The target was the bacterial RNA-binding protein KhpA.

Target sequence: MKDLVEIIAKSLVDNPEEVHVNEIQGEQGLILELRVAPEDMGKVIGKQGRVAKAIRTVVKAAALNEDQKVVVEIIDVKS

Starting antibody Fv, numbered sequentially along each chain: VH: QVQLQQSGPDVVRPGVSVKISCKGSGYNFTYYETHWVKQSHAKSLEWIGVIWTFDGITKYNQKFKGKAAITVDKSSSTAYLELARLTSEDSAIYYCASRLASNAFLYWGQGTSVTVSS VL: DIVLTQSPATLSVTPGDSVSLSCRASQTDDDDLHWYQQKSHESPRLLIKYDSFLESGIPSRFSGSGSGTDFTLSINSVETEDFGMYFCQQNEDDPLTFGAGTKLELK

Modelled complex:
């Protein structure tokens, strides 16, 4: 799942080398924290959050083959 | 740090309008959604609506259409809630809350009390 | 609209007790249920996100569980600072809705 989010995000941004995904394992599921360069935030969020929603939909569909829920969280990169 | 600073309390007569402000700082205001939530005297929380700051698009709970208008001033990083034709049923605490890309509501303003007095 | 039914409305406890707060959704909620704490004279504070994930900085005595339509917030060994209101909130469908809340108070 981490690699899928990285591949999608790298295809959307101008600075693919700044794409980082961190895994947060919980008891009932997994959070994938997506970080991108500040200037690329709009590209992964999209108008009305539509790109972010699409990423979550693709990841949720791909996670049907896994025994846990997967949630993508876009993280504000400040500083 | 991240802060949502709301305007102070209002006491108004029935029939007038009020405009509540919510100034965001410590985050990139343009990328966050700003939502408004009403908390009545009975403590219940009701979602009023949202503005996507980047493009100015709004969406409202049907219950508040015609009552509420949400706007934003990007240059001052400030969102506004205007409430029209106030009645005693509009007396409540109004919160702004922001989230990034439909994450949970991590950031909340301190609340603005509106009291409609006859 | 998705209706969230919280029970009990009021829960009176002694510090050190362990408690569970219920939230039932009128439709299936898939990873979009969040829990907020609101202490007297304060704004809501995020505790639990996406059904079961503890927000950073929230004490580990708080936990969330559940799926589908039945969700639970648990507090293991209540402390005096925990008294206040607890709300569940769904983000599955518009309009966004909150439960009516559970008041946690000193017995």

All structures and binding outcomes described here were computed rather than measured.

Variant H:Y31D+H:N103W was predicted to be a poorer binder than the starting design (H: and L: mark the antibody's heavy and light chains; unprefixed residues are the target's). In CDR-H3, H:Asn103 had hydrogen-bonded to Arg56 and the Ile74 backbone. Tryptophan gave up these bonds, resting against Ala52 and Arg56 and bonding to the Val72 backbone instead. In CDR-H1, aspartate kept only Met41 of the tyrosine's partners and brought negative charge close to Asp76. Repulsion, the lost bonds or both may have been responsible.

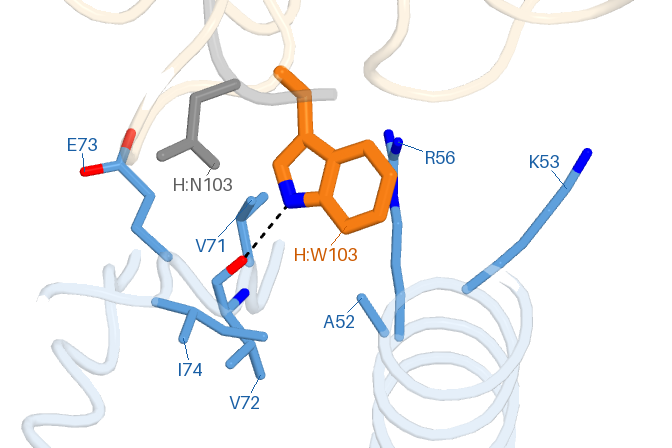
H:N103W near Ala52, Arg56, Val72 and Ile74, with the old side chain in gray, the new one in orange and target residues in blue. Only one of the repeated predictions is pictured each time, with dashes for its possible hydrogen bonds; the description keeps to bonds found in a majority of the models.

Next to the starting design, H:I57D+H:S102L was predicted to bind better, and it became the incumbent. Aspartate in CDR-H2 exchanged the isoleucine's contact with Gln48 for a salt bridge to Lys47 in the same target loop. H:Ser102 had only grazed Arg56, whereas leucine packed against Gly49 and Lys53 and hydrogen-bonded to Arg56 through its backbone. Charge pairing and fuller coverage of the helix were both plausible gains, although their shares could not be separated.

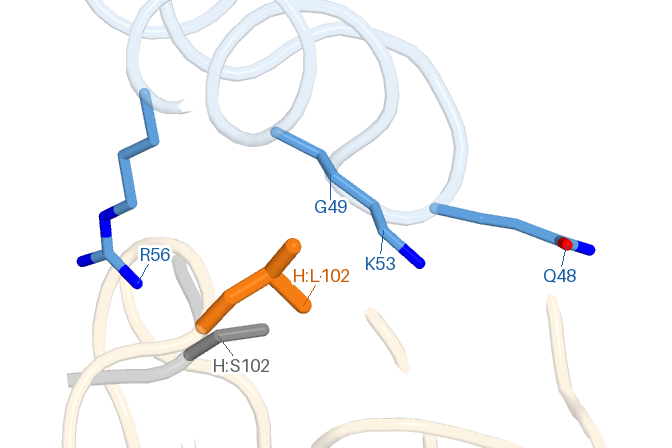
H:S102L beside Gly49, Lys53 and Arg56.

In the model, H:K59E+L:S52T appeared to leave binding no better or worse. Glutamate lost the hydrogen bond that H:Lys59 had made to Gln48 and found no lasting partner, while threonine, another small hydroxyl residue, preserved the CDR-L2 contact with Gln28. The bond to Gln48 therefore seemed to matter little.

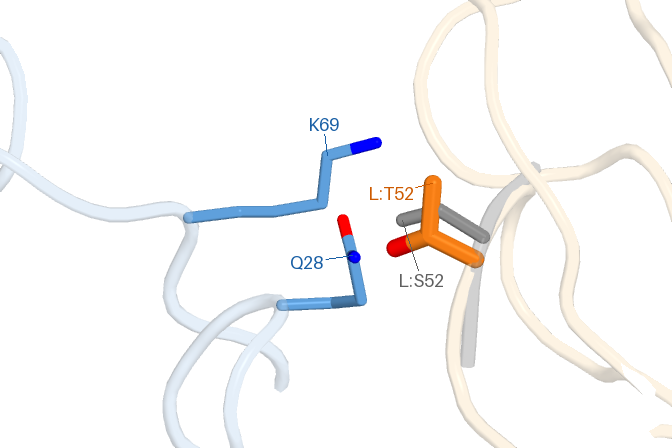
H:K59E's companion substitution, L:S52T, near Gln28 and Lys69.

The sequence containing H:Y31L+L:F53W bound with essentially unchanged predicted tightness. Leucine stayed against Met41 but could not reproduce the tyrosine's hydrogen bond to the Pro38 backbone. Tryptophan retained Gly29, Leu30 and Ile31 and reached Ile24 through Gly26, at the expense of Gln28, Lys69 and Val71. The larger ring apparently traded one patch of surface for another.

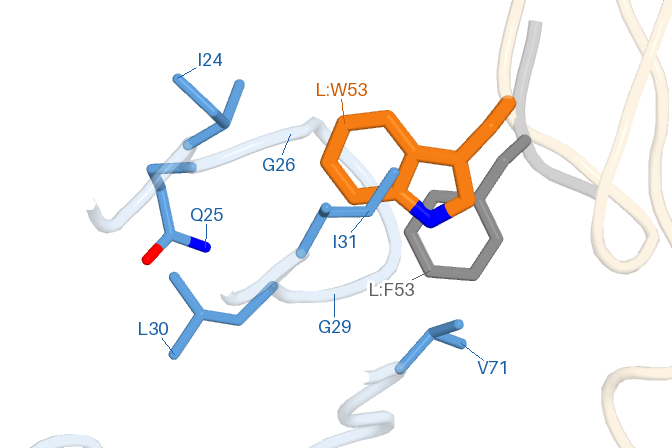
L:F53W against Ile24 to Gly26 and Gly29 to Ile31.

When H:Y27N+L:Y50M was evaluated, it was expected to bind about as strongly as the incumbent. Position H:27 remained at the fringe of Asp76 and Lys78. Methionine lost the hydrogen bond from L:Tyr50 to Glu73, but kept the packing on Val71 and Glu73 and the backbone bond to Lys69. Covering this strand seemed more important than supplying a hydroxyl.

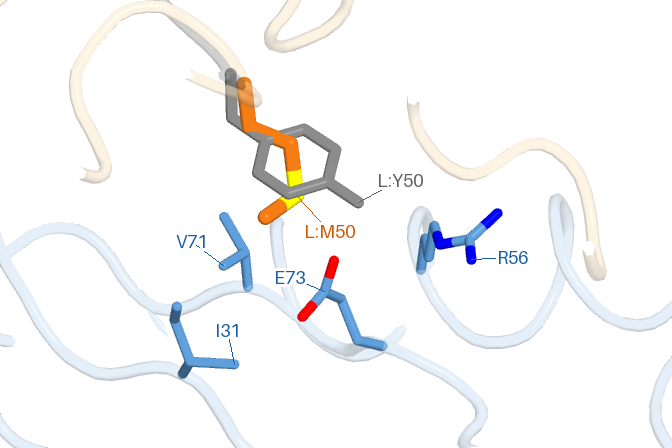
L:Y50M beside Val71 and Glu73.

On the prediction for H:L102V+L:D31F, binding would be no different. Valine shifted the packing from Gly49 toward Ala52 and Arg56 while retaining Lys53. Phenylalanine in CDR-L1 removed the salt bridges to Lys60 and Lys69, leaving a backbone bond to the latter. The neighbouring L:Asp32, however, now paired with Arg56 and Lys69, suggesting that the aspartates of this loop could cover for one another.

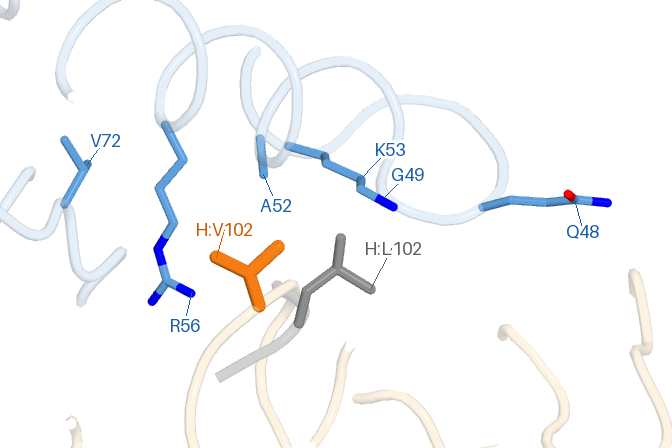
H:L102V next to Ala52, Lys53 and Arg56.

Variant H:Y27R+L:Y50H behaved in the model as a binder equivalent to the incumbent. Arginine merely brushed Ser79 at the target's C-terminus. Histidine, a smaller ring that can also donate a hydrogen bond, kept both the packing on Val71 and Glu73 and the bond to Glu73, although the backbone bond to Lys69 lapsed. Like methionine, it appeared large enough to stand in for tyrosine.

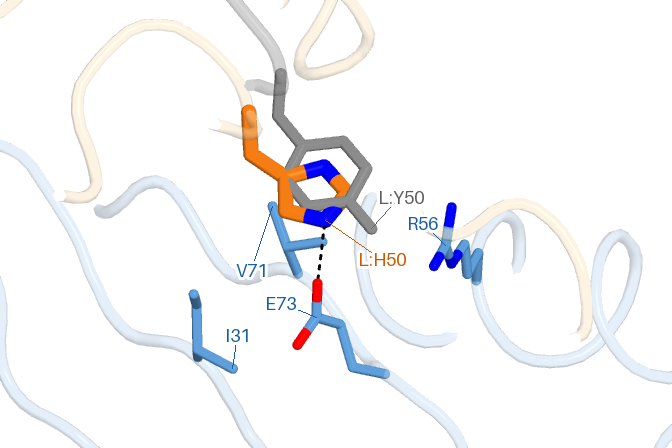
L:Y50H alongside Val71 and Glu73.

Compared with the incumbent, L:Y50G+L:F53L was predicted to bind worse. Glycine, having no side chain, made no stable contact where tyrosine had covered Val71 and Glu73. Leucine kept only Ile31 and Val71 from the broad footprint of L:Phe53. Shrinking both residues probably left too little of CDR-L2 against the target's strands.

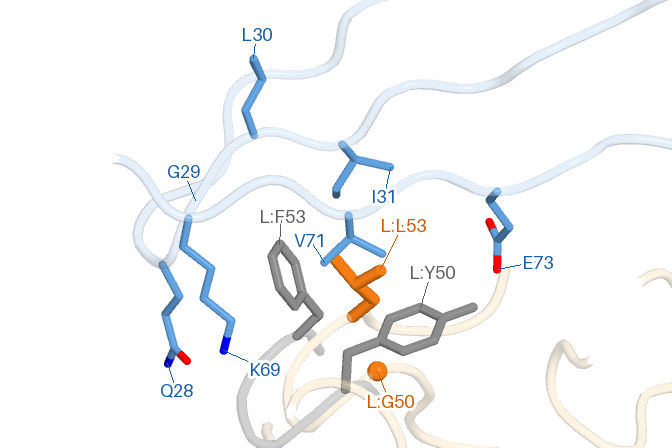
L:Y50G+L:F53L facing Gln28 to Ile31, Lys69, Val71 and Glu73.

H:N28D+L:L54F appeared to leave modelled binding much as it was. H:Asn28 had packed against Asp76 and bonded to it through its backbone, whereas aspartate, bearing the same charge as that residue, scarcely reached it. Phenylalanine lost the leucine's faint contact with Gln28, and L:Phe53 shed some of its packing. The contacts did not explain why these losses carried no evident cost.

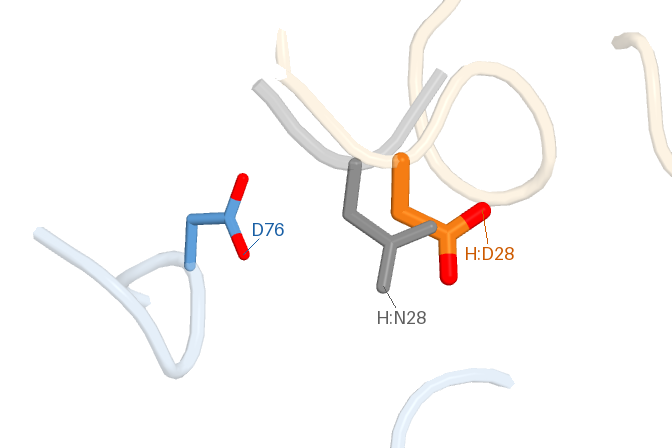
H:N28D near Asp76.

The sequence containing L:D30E+L:F53L also showed little change in predicted tightness. Glutamate preserved the salt bridge to Lys60. With L:Tyr50 present, leucine at L:53 retained nearly all of the phenylalanine's partners, missing only Leu30. An aromatic ring thus seemed unnecessary here, which pointed to the glycine, alone or together with leucine, as the source of the earlier decline.

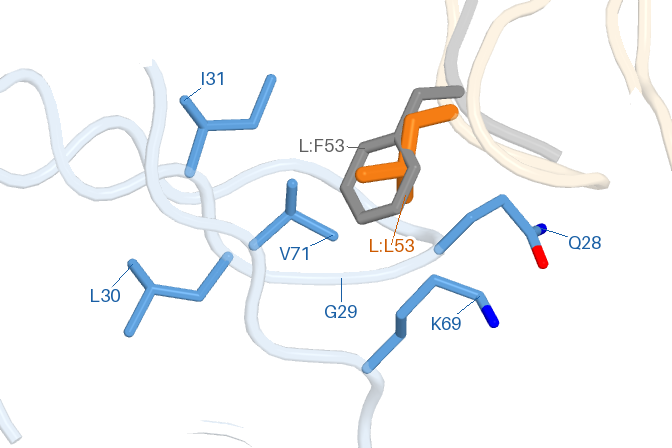
L:F53L among Gln28, Gly29, Ile31, Lys69 and Val71.

On evaluation, H:Y31L+L:K49P was predicted to bind far more weakly than the incumbent. Leucine again lay on Met41, but proline removed the salt bridge between the framework residue L:Lys49 and Glu73. The binder shifted on the target, and H:Leu100 lost Met41 and Ile75. Since H:Y31L had been tolerated before, proline was the likelier cause, whether through the missing charge or through distortion of the backbone leading into CDR-L2.

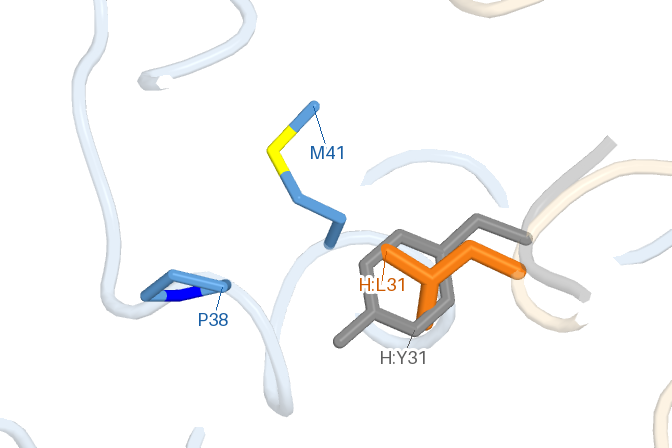
H:Y31L near Pro38 and Met41, with the old binder superimposed on the new pose.

By prediction, H:W52E+H:D55S would make no real difference to binding. Glutamate replaced the tryptophan's packing on Gln48 with contact to Lys47 and a hydrogen bond to the Gln48 backbone. Serine lost what had been only a marginal approach to Lys47. This polar target loop apparently accepted an acidic neighbour as readily as a large aromatic one.

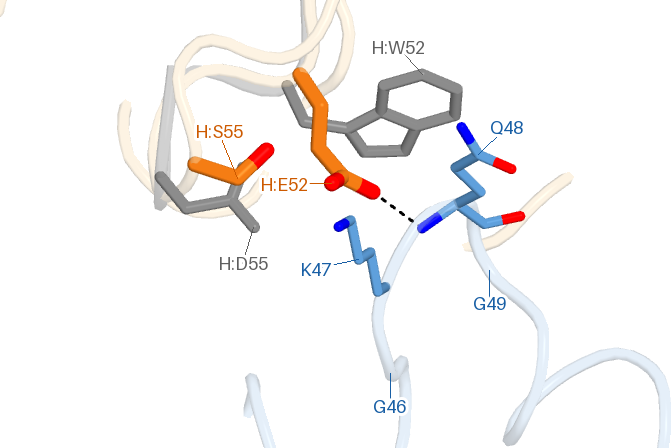
H:W52E+H:D55S beside the loop from Gly46 to Gly49.

Variant L:D30Y+L:S52Q was modelled as a binder on a par with the incumbent. Tyrosine still packed on Lys60 but could not form the salt bridge, while the longer glutamine added hydrogen bonds to the backbone of Glu27 and Gln28. The changes may have offset each other, or both may have counted for little, as exposed polar contacts compete with water.

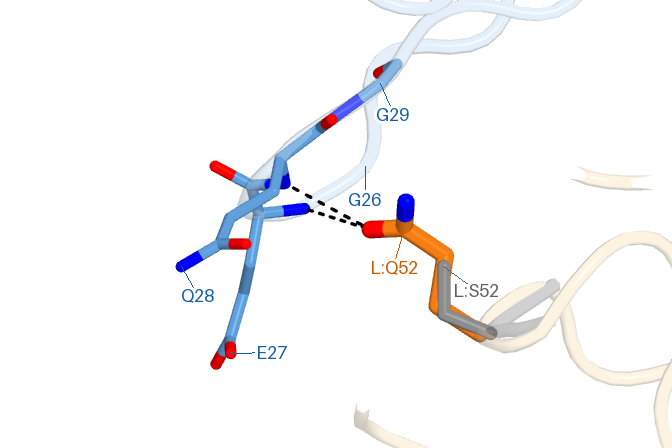
L:S52Q near Glu27 and Gln28, with the old binder superimposed on the new pose.

Next to the incumbent, H:G26A+H:Y31S was expected to bind equally well. Alanine lost the glycine's glancing contact with Lys78, and serine still touched Met41 without bonding to Pro38. The tolerance of both serine and leucine at H:31 suggested that the aspartate tried there, if it had done harm, had done so through its charge more than its size.

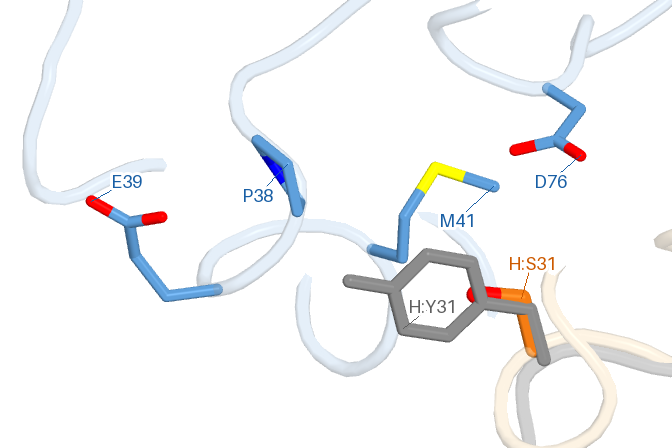
H:Y31S near Pro38, Met41 and Asp76.

In the model, H:L102Y+H:N103R appeared to improve binding, and this variant became the incumbent. Tyrosine lay along Ala52, Lys53 and Arg56 and hydrogen-bonded to the Val72 backbone, linking the target's helix to its strand. Arginine gave up the asparagine's bond to Arg56 but kept that to the Ile74 backbone, and it added packing and a salt bridge with Glu73. Unlike the earlier tryptophan, it both preserved the Ile74 bond and complemented the strand's charge. This may have contributed, although neither substitution was tested alone.

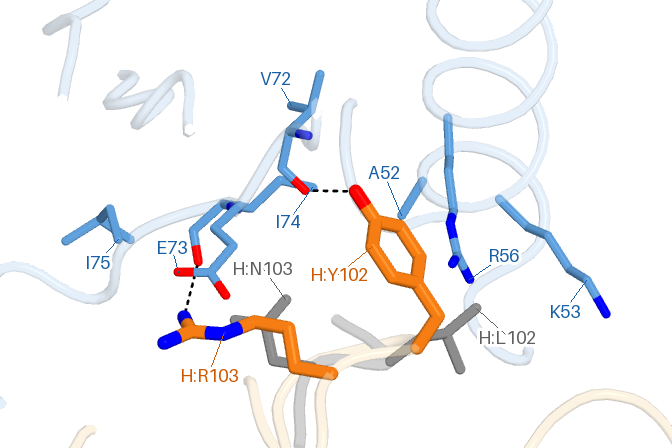
H:L102Y+H:N103R against Ala52, Lys53, Arg56 and Val72 to Ile74.

The sequence containing H:Y27N+H:D55H matched the new incumbent in predicted tightness. Position H:27 again stayed peripheral. H:Asp55 had formed a salt bridge with Lys47 in the incumbent; histidine only packed against that lysine, and the bridge from H:Asp57 disappeared as well. Charge pairing with Lys47 therefore seemed dispensable, at least in this background.

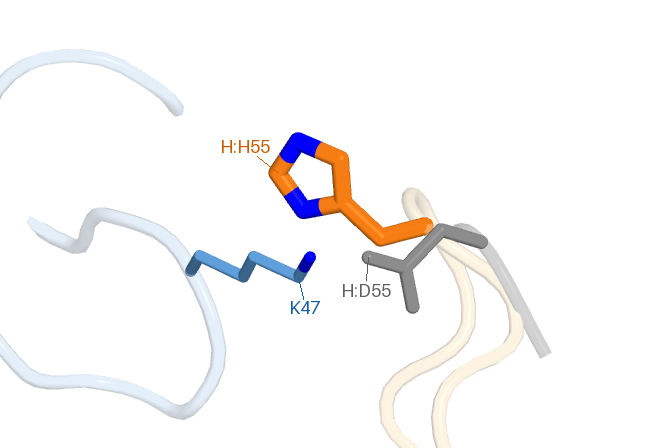
H:D55H next to Lys47.

The best design overall carried H:I57D+H:S102Y+H:N103R relative to the start. It was predicted to bind far better than the starting antibody, and its interface was modelled with confidence.

Final sequence: VH: QVQLQQSGPDVVRPGVSVKISCKGSGYNFTYYETHWVKQSHAKSLEWIGVIWTFDGDTKYNQKFKGKAAITVDKSSSTAYLELARLTSEDSAIYYCASRLAYRAFLYWGQGTSVTVSS VL: DIVLTQSPATLSVTPGDSVSLSCRASQTDDDDLHWYQQKSHESPRLLIKYDSFLESGIPSRFSGSGSGTDFTLSINSVETEDFGMYFCQQNEDDPLTFGAGTKLELK

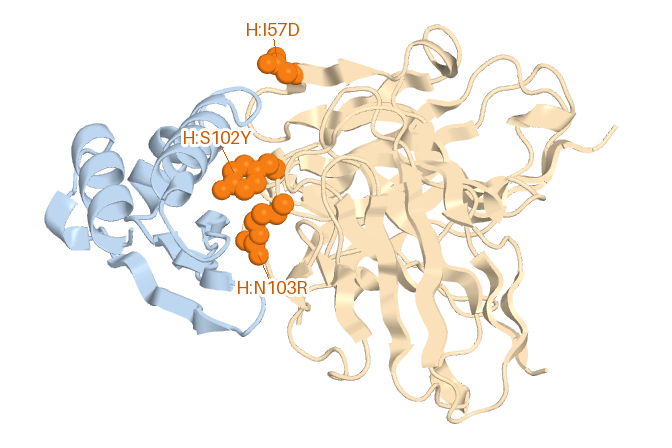
The final complex, with the target in pale blue, the binder in pale orange and the side chains differing from the start as orange spheres.

Taken together, the predictions favored a binder that gripped the strand from Val71 to Ile74 and the helix bearing Ala52, Lys53 and Arg56. Both improvements included a larger side chain at H:102, and the preferred combination placed tyrosine there, spanning helix and strand, with arginine at H:103 to engage Glu73 and the Ile74 backbone. The hydrophobic H:Leu100 covered Ile45 and Ile74, though it was never varied. On the light chain, the predictions favored keeping lysine at L:49 opposite Glu73, a substantial side chain at L:50 over Val71 (tyrosine, histidine or methionine), and a hydrophobic one at L:53 against Ile31.

Around this core, aspartates in CDR-L1 and CDR-H2 complemented Arg56, Lys60, Lys69 and Lys47, although individual salt bridges could be spared. Peripheral positions such as H:27 and L:52 tolerated change without reward. The predictions argued most strongly against proline at L:49, and also against glycine at L:50 and the pairing of an acid at H:31, close to Asp76, with tryptophan at H:103. Each of these cautions was inferred from a double substitution.